The starting design was an antibody Fv, modelled against the strands and neighbouring loops of an AsnC/Lrp ligand binding domain-containing transcription regulator from Methanobacterium.

Target sequence: MSSEEVKENIKLLQERFKSIADITVSYDRYDIIVYNYDEVEDISKFIKEETTIKSWTVLKTKVNPNTEFDWI

Starting design: VH: QVQLVQSGAEVKKPGSSVKVSCKASGYNFRKHYISWVRQAPGQGLEWMGRILPGYEVTNYAQKFQGRVTITADKSTSTAYMELSSLRSEDTAVYYCARYRDGQKPDGGLEYWGQGTTVTVSS VL: QSVLTQPPSASGTPGQRVTISCSGSSSNIGSNFVNWYQQLPGTAPKLLIYDDDKRPRGVPDRFSGSKSGTSASLAISGLQSEDEADYYCAAFDDSLDATVFGGGIKLTVL

Here is the predicted structure of the unmutated complex.
């Protein structure tokens, strides 16, 4: 999977699903980090139907984004 | 230079718990996955789980699910692995290790702690 | 019982080329990067090869990795006595949702 294809997949997912906090990728595996599980079924369906992603895991974060703004 | 420094050796009784620390320095602790890997005497390497400290998201090997807890303290740049209900077969050297490519959880583990020997005996 | 299969031992003489194998499946080696580790007695493992065939800085070019289908190989050319160590392959397994290691292979330099 090309670097450009990975960037496009990340963009599509992050724009479409509000619960996604971040996405990390190694080879063709996507770790989809979410604030809550409200959209997990819709995310999985979208990935299967609308992307070339073959391998992913959904992980829930407990982190409050407002206290983590110094991540940068 | 990336450095991982682990807590000292532990001797534990069966049924107790152990908590091993891994203090990280030389990089942005929050942005890099850390894995825990153990090695029983004369045996091979065994992956236990990992954490991405910034989000505190974890993955555990099924063998350890329910017994292992991996945490991170972002204020001290320290990861922890706690293993409960210890048995003699949990006697091993426990390593923390950081991936070469920090937000890629399945890449090579390039940076390793010195290891922590945990001995479980009665 | 390792998910990835490695022979338990191998040997060679100084100057020879040795190939160390690692056998997996479509859920691990066939779908994910293979990494290789060298472990000297009494020390932590050292990353030797990452992302199937790439060497970290400081690893000599006489170490090379390759992958074909669900199998991976580590080749060591110009074998030296310092290469006597245990060698592990590793990959993520999609069905187990976990990193898996080979059982390790003890390389003896005769």
């Amino acid at each position: 999977m090309s670097s450009e294809e990975v960037k496009e997949n990340i963009k599509l997912l992050q724009e479409r699903f509000k619960s996604i906090a971040d996405i990390t990728v190694s080879y063709d595996r996507y770790d989809i980090i979410v604030y809550n599980y409200d959209e997990v079924e819709d995310i999985s369906k979208f990935i299967k139907e609308e992307t070339t992603i073959k391998s992913w895991t959904v992980l829930k974060t407990k982190v409050n984004p407002n206290t983590e703004f110094d991540w940068i | 230079q990336v450095q991982l420094v682990q807590s000292g050796a532990e001797v534990k009784k069966p049924g107790s718990s152990v908590k091993v620390s891994c203090k990280a320095s030389g990089y942005n602790f929050r942005k890099h996955y850390i894995s825990w890997v153990r090695q029983a005497p004369g045996q091979g390497l065994e992956w236990m789980g990992r954490i991405l400290p910034g989000y505190e998201v974890t993955n555990y090997a099924q063998k350890f699910q329910g017994r292992v807890t991996i945490t991170a303290d972002k204020s001290t740049s320290t990861a922890y692995m706690e293993l409960s209900s210890l048995r003699s077969e949990d006697t091993a050297v426990y390593y923390c290790a950081r991936y070469r490519d920090g937000q890629k959880p399945d890449g090579g583990l390039e940076y390793w702690g010195q290891g922590t020997t945990v001995t479980v005996s009665s | 019982q390792s998910v990835l299969t490695q022979p338990p031992s191998a040997s060679g003489t100084p100057g020879q080329r040795v190939t160390i194998s690692c056998s997996g499946s479509s859920s691990n080696i066939g779908s994910n990067f293979v990494n290789w580790y060298q472990q000297l007695p009494g020390t932590a493992p050292k990353l030797l090869i990452y992302d199937d065939d790439k060497r970290p800085r400081g690893v000599p070019d006489r170490f090379s990795g390759s992958k074909s289908g669900t199998s991976a190989s580590l080749a060591i050319s110009g074998l030296q006595s310092e290469d006597e160590a245990d060698y592990y392959c590793a990959a993520f397994d999609d069905s187990l949702d976990a990193t898996v290691f080979g059982g390790g292979i003890k390389l003896t330099v005769l």

Every structure and outcome here came from computation, and none was checked by experiment. Binder residues carry H: or L: for the heavy or light chain, and target residues have no prefix. Numbering runs sequentially along each chain rather than following an antibody scheme.

CDR-H2 supplied a hydrophobic patch. H:Tyr55 lay against Asp22, Ile33, Thr61 and Trp71, with hydrogen bonds to Asp22 and Thr61, while H:Val57 nestled among Ile33, Leu59 and Thr61. Polar contacts surrounded it: H:Tyr33 hydrogen-bonded to Thr24 and Asp31, H:Arg50 paired with Asp31, and H:Arg30 and H:Lys74 reached the target's acidic tail. From CDR-H3, H:Lys104 leaned on Ser26. On the light chain, L:Phe33 met Tyr27, and L:Phe92 and L:Asp97 engaged Arg29.

The first trial made the substitution L:N32S in CDR-L1, where the asparagine only grazed Tyr27. Set against the starting design, the variant was predicted to bind about the same. Serine grazed Tyr27 too, suggesting that neither small polar side chain contributed much. The starting design remained the incumbent, meaning the best design so far and the base for the next trial.

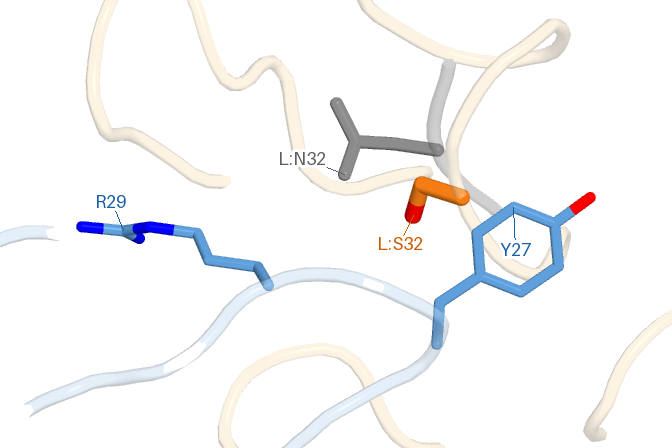
L:N32S beside Tyr27 and Arg29, with the old side chain in gray, the new one in orange and target residues in blue. In every panel, a dashed line is a polar contact in that particular model; the description keeps to bonds found in a majority of the models.

H:D106N neutralized a CDR-H3 aspartate that brushed Ser26 and Arg29. It yielded a binder predicted to be equivalent to the incumbent, and was not kept. Asparagine made the same faint contacts, so the charge appeared to matter little.

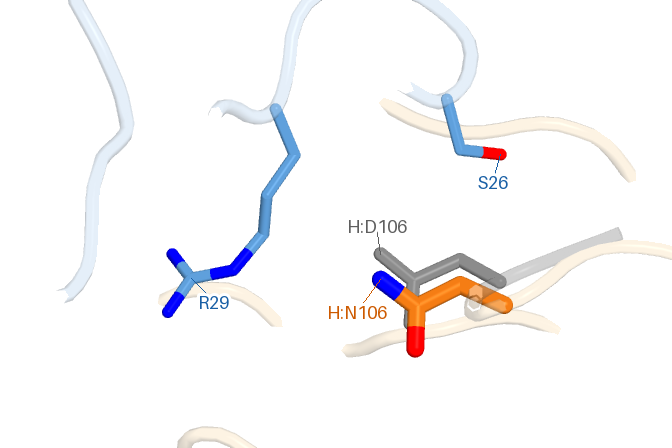
H:D106N with the target's Ser26 and Arg29.

H:G54F put a large ring on a CDR-H2 glycine that lay just within reach of Val63 and Trp71. Modelled binding strength seemed level with the incumbent's, and glycine stayed. The phenylalanine merely skimmed Val63 and Asp70, apparently finding room but no pocket to fill.

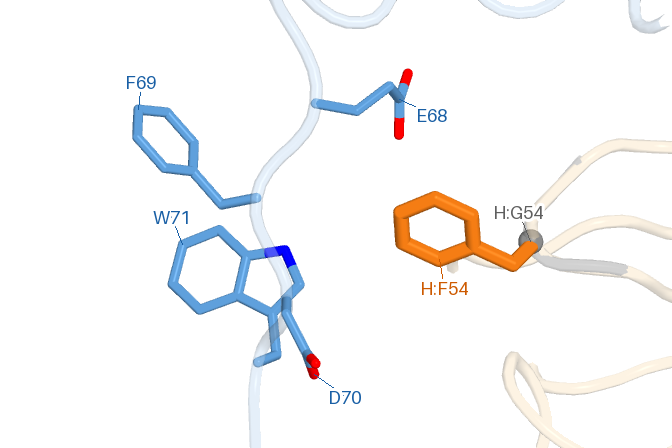
H:G54F with the target's Glu68, Phe69, Asp70 and Trp71.

L:F33P replaced the CDR-L1 phenylalanine resting on Tyr27. Variant and incumbent came out alike in predicted binding, so nothing was carried forward. Proline still lay against Tyr27, though H:Lys104 lost its packing with Ser26. A compact nonpolar ring seemed able to stand in for an aromatic one.

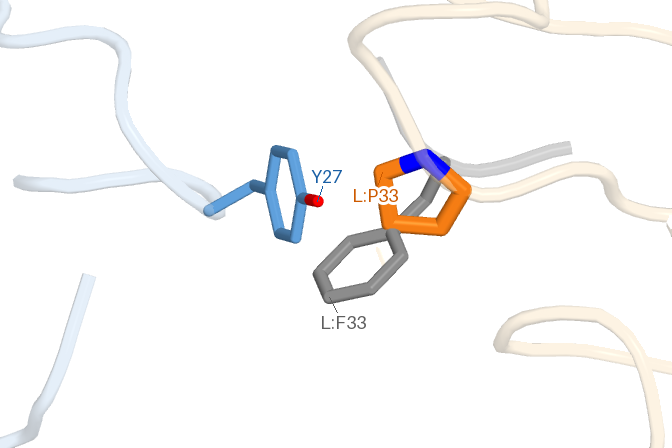
L:F33P with the target's Tyr27.

L:D94N turned an acid into an amide in CDR-L3, where the aspartate hydrogen-bonded to Ser55. The substitution gave a tighter predicted binder, which became the incumbent. Asparagine lost that bond and only brushed Arg29 and Ser55, but new packing appeared elsewhere: H:Arg30 with Asp70, H:Tyr33 with Thr24, and H:Asp106 with Ser26. The local contacts did not explain the gain, which may have come from a better seating of the heavy chain.

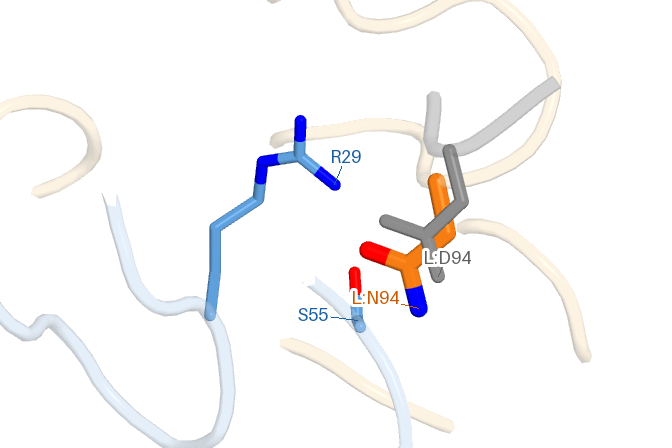
L:D94N with the target's Arg29 and Ser55.

The next trial combined H:V57A and H:Q103A. The valine sat against Ile33, Leu59 and Thr61, while the CDR-H3 glutamine lightly touched Thr24, Val25 and Trp71. Computed binding strength was lower than the incumbent's, and both substitutions were dropped. The variant could not be placed reliably on the target. Lost hydrophobic contact at the valine was a plausible cause, but the two effects could not be separated.

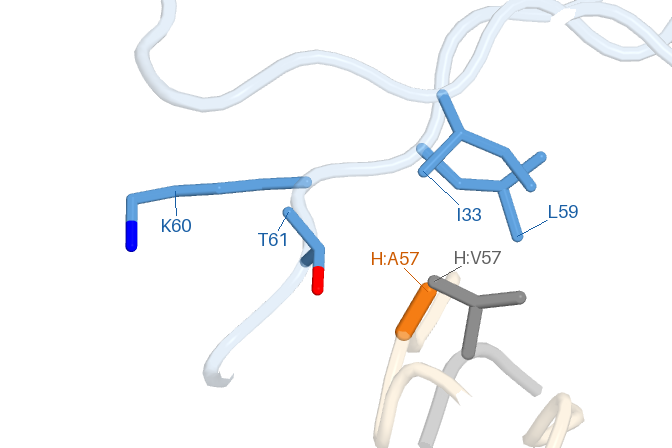
H:V57A with the target's Ile33, Leu59, Lys60 and Thr61.

H:V57Y exchanged that same valine, amid Ile33, Leu59 and Thr61, for a long aromatic side chain. Compared with the incumbent, the variant was predicted to bind far more weakly, and it was set aside. No trustworthy bound arrangement emerged. A site that accommodated valine may simply have had no room for tyrosine.

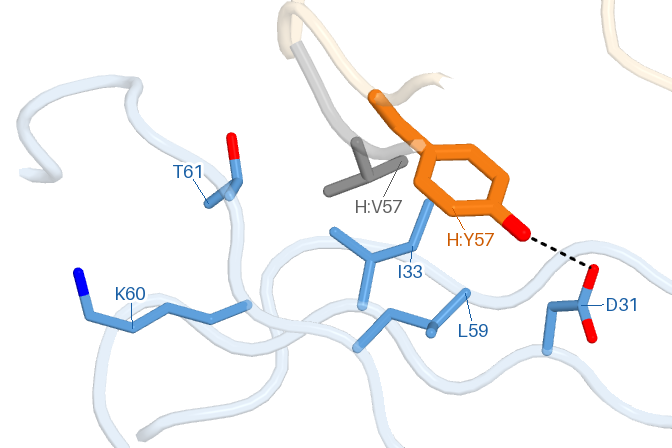
H:V57Y with the target's Asp31, Ile33, Leu59, Lys60 and Thr61.

H:K31R kept the positive charge of a CDR-H1 lysine lying against Trp71. The result was a binder modelled as the incumbent's equal, so lysine remained. Arginine preserved the packing and added a hydrogen bond to the Trp71 backbone, while H:Tyr33 lost its packing with Thr24. The changes may have cancelled, or a bond to the target's tail may have been worth little.

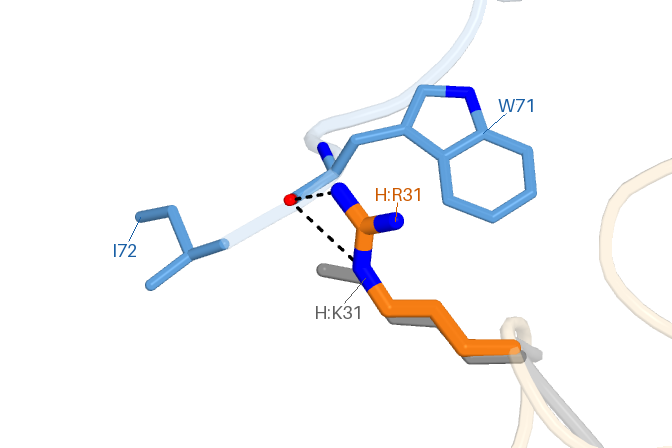
H:K31R with the target's Trp71 and Ile72.

H:Y33G removed the CDR-H1 side chain that rested on Thr24 and hydrogen-bonded to both Thr24 and Asp31. Predicted binding strength fell below the incumbent's, and tyrosine was retained. Glycine made no lasting contact. H:Pro105 met Asp31 and L:Asn94 gained hydrogen bonds to Arg29 and Ser55, but H:Arg30 let go of Asp70 and H:Val57 of Ile33. The tyrosine probably helped position the surrounding interface as well as making its own contacts.

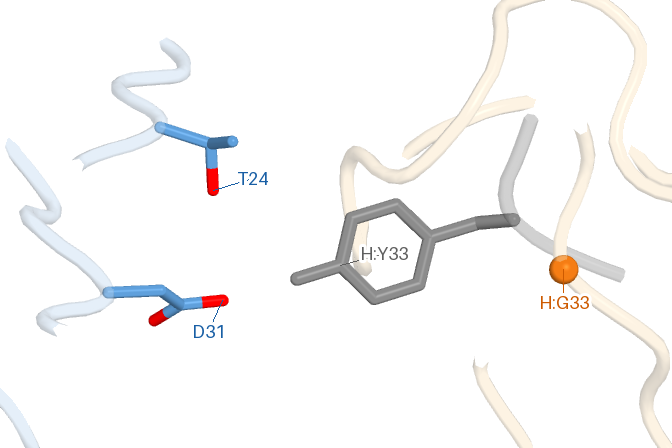
H:Y33G with the target's Thr24 and Asp31.

H:K104D reversed the charge of the CDR-H3 lysine that leaned on Ser26. Next to the incumbent, this variant was expected to bind more weakly, and it went no further. Its placement was too uncertain to read contacts from. Aspartate lacks lysine's long aliphatic stem, and its charge may also have suited poorly a surface bearing Asp28 and Asp31.

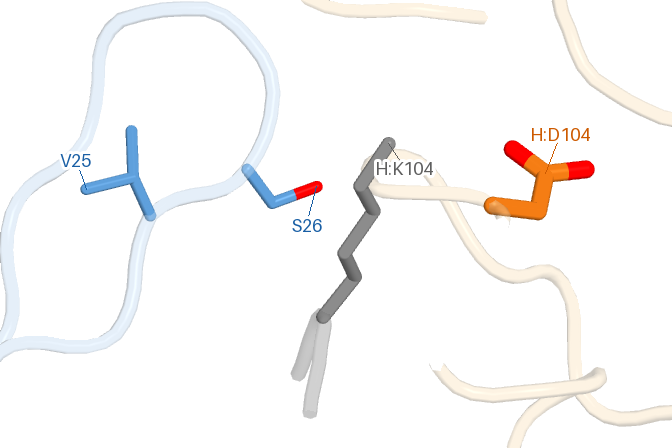
H:K104D laid onto the earlier design's pose, with the target's Val25 and Ser26.

L:F33T and L:F92Y were tried together, altering the phenylalanines that touched Tyr27 and Arg29, respectively. The pair produced a looser predicted binder and was discarded. The complex had no dependable geometry. Threonine might have covered Tyr27 poorly, or the added hydroxyl at L:Tyr92 might have crowded Arg29, but the trial could not assign the loss to either.

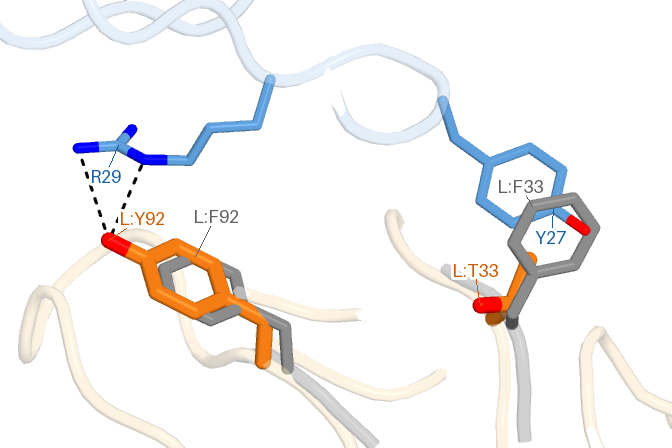
L:F92Y and L:F33T with the target's Tyr27 and Arg29.

H:R30Y replaced a CDR-H1 arginine that, in the incumbent, lay against Asp70 and formed a salt bridge with it. Computed binding strength looked about level, and arginine stayed. Tyrosine settled on Trp71 instead, and H:Pro105 picked up Ser26. Aromatic packing seemed a fair trade for a charge pair along this tail.

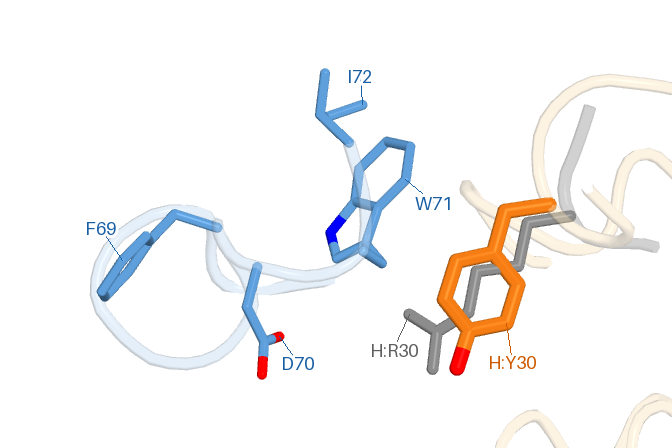
H:R30Y with the target's Phe69, Asp70, Trp71 and Ile72.

L:N32S then returned alongside L:F92G. The asparagine hardly reached Tyr27, whereas the CDR-L3 phenylalanine pressed against Arg29. Measured against the incumbent in silico, the variant was predicted to bind more tightly, and both substitutions were carried forward. Serine still only grazed Tyr27 and glycine made no stable contact, but L:Asn94 now lay against Arg29. Meanwhile, H:Tyr33 and H:Arg50 lost their bonds to Asp31. Since L:N32S alone had been neutral in the starting design, L:F92G was the likelier contributor, perhaps by giving the loop room to settle around Arg29.

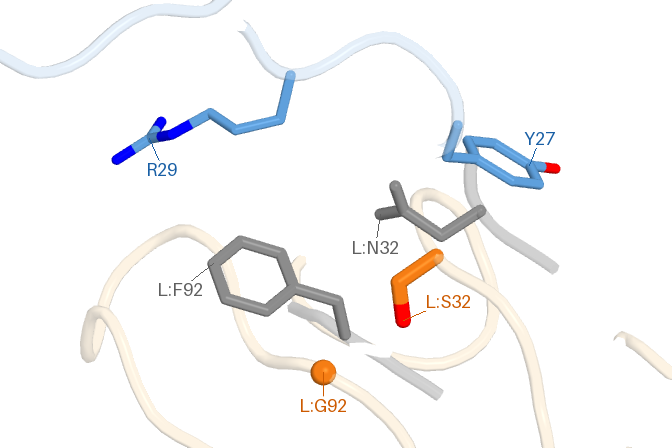
L:N32S and L:F92G with the target's Tyr27 and Arg29.

L:N94T changed the asparagine now resting on Arg29. It yielded a looser binder in the prediction, so asparagine was kept. Threonine made only glancing contact with Arg29 and Ser55. With asparagine having outranked both aspartate and threonine, the position appeared to favor a neutral amide over either a charge or a branch close to the backbone.

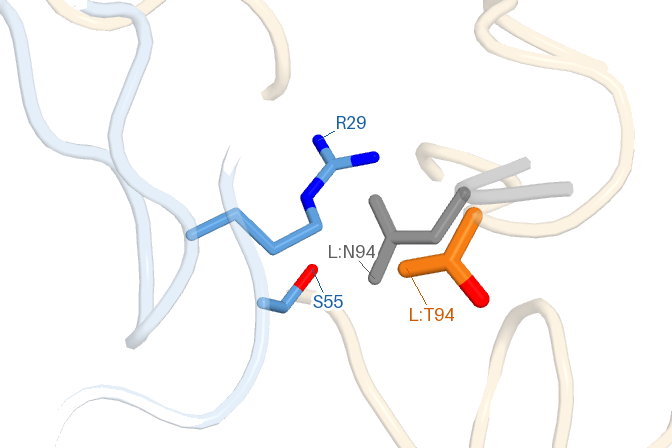
L:N94T with the target's Arg29 and Ser55.

L:F33Y added a hydroxyl to the ring lying on Tyr27. Expected binding strength was on a par with the incumbent's, and phenylalanine remained. Tyrosine maintained the contact, as proline had, suggesting that this spot accepted quite different rings.

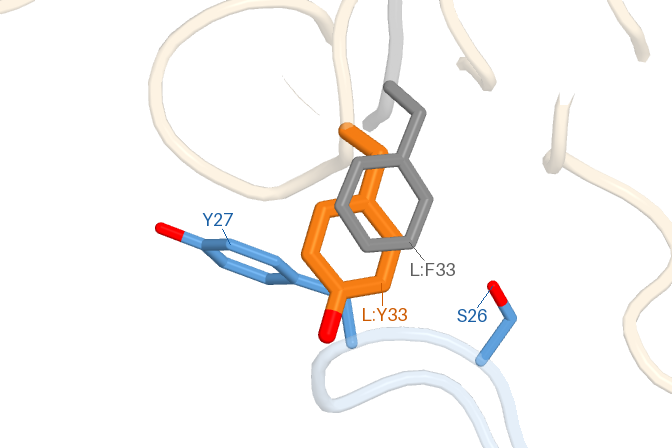
L:F33Y with the target's Ser26 and Tyr27.

H:D106S shortened the CDR-H3 aspartate, which by now hydrogen-bonded to Ser26. The variant was predicted to bind more tightly than the incumbent and took its place. Serine kept the bond, and H:Lys104 traded its packing on Ser26 for a hydrogen bond to the Val25 backbone. H:Tyr55 lost contact with Ala21, and H:Val57 with Ile33. Charge removal alone had done little with H:D106N, albeit in an earlier design, so serine's smaller size may have let the loop fit the target strand better.

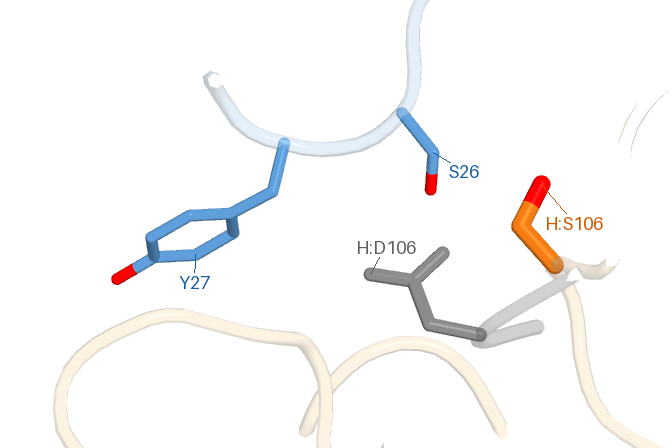
H:D106S with the target's Ser26 and Tyr27.

H:Y55T replaced the CDR-H2 tyrosine that lay across Asp22, Ile33 and Thr61, with a hydrogen bond to Asp22 and a backbone hydrogen bond to Thr61. Modelled binding strength was far below the incumbent's, and the substitution was rejected. No convincing docked structure resulted. Threonine has a hydroxyl too, but it probably could neither reach Asp22 nor cover the surface beneath the ring.

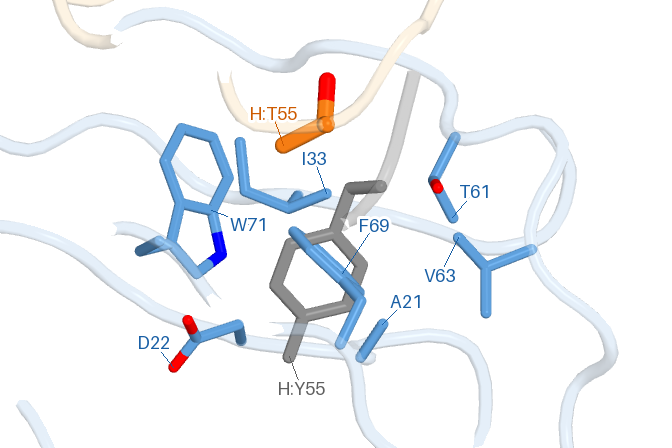
H:Y55T with target residues including Asp22, Ile33, Thr61 and Trp71.

The best design overall carried L:N32S, L:F92G, L:D94N and H:D106S. It was predicted to bind far better than the starting design, with moderate confidence in the modelled interface.

Final design: VH: QVQLVQSGAEVKKPGSSVKVSCKASGYNFRKHYISWVRQAPGQGLEWMGRILPGYEVTNYAQKFQGRVTITADKSTSTAYMELSSLRSEDTAVYYCARYRDGQKPSGGLEYWGQGTTVTVSS VL: QSVLTQPPSASGTPGQRVTISCSGSSSNIGSSFVNWYQQLPGTAPKLLIYDDDKRPRGVPDRFSGSKSGTSASLAISGLQSEDEADYYCAAGDNSLDATVFGGGIKLTVL

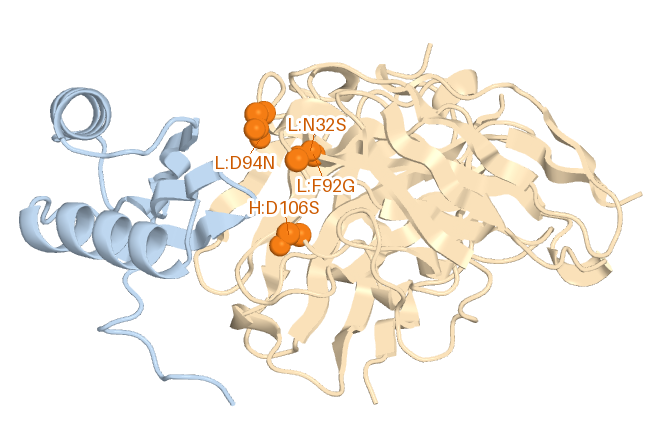
The whole final complex, with the target in pale blue, the binder in pale orange and side chains that differ from the start as orange spheres.

Against this target, the predictions favor a CDR-H2 anchor on the surface formed by Asp22, Ile33, Leu59 and Thr61: a hydrogen-bonding aromatic at H:Tyr55 and a compact hydrophobic side chain at H:Val57. Along Thr24 to Ser26, they favor a CDR-H3 that hydrogen-bonds to the strand, with lysine at H:Lys104 and a small hydroxyl at H:Ser106, supported by H:Tyr33 from CDR-H1. Around Arg29, they favor an amide at L:Asn94 and probably the space left by L:Gly92. The salt bridges from L:Asp97 to Arg29 and from H:Lys74 to Glu68 appeared in both the starting and final models, although neither binder residue was varied.

The predictions argue most strongly against shrinking H:Tyr55 or putting a bulky ring in place of H:Val57, and also against stripping H:Tyr33, making H:Lys104 acidic or replacing L:Asn94 with threonine. Positions facing Tyr27 and the Trp71 tail were more forgiving, accepting several single substitutions with no clear predicted gain or loss.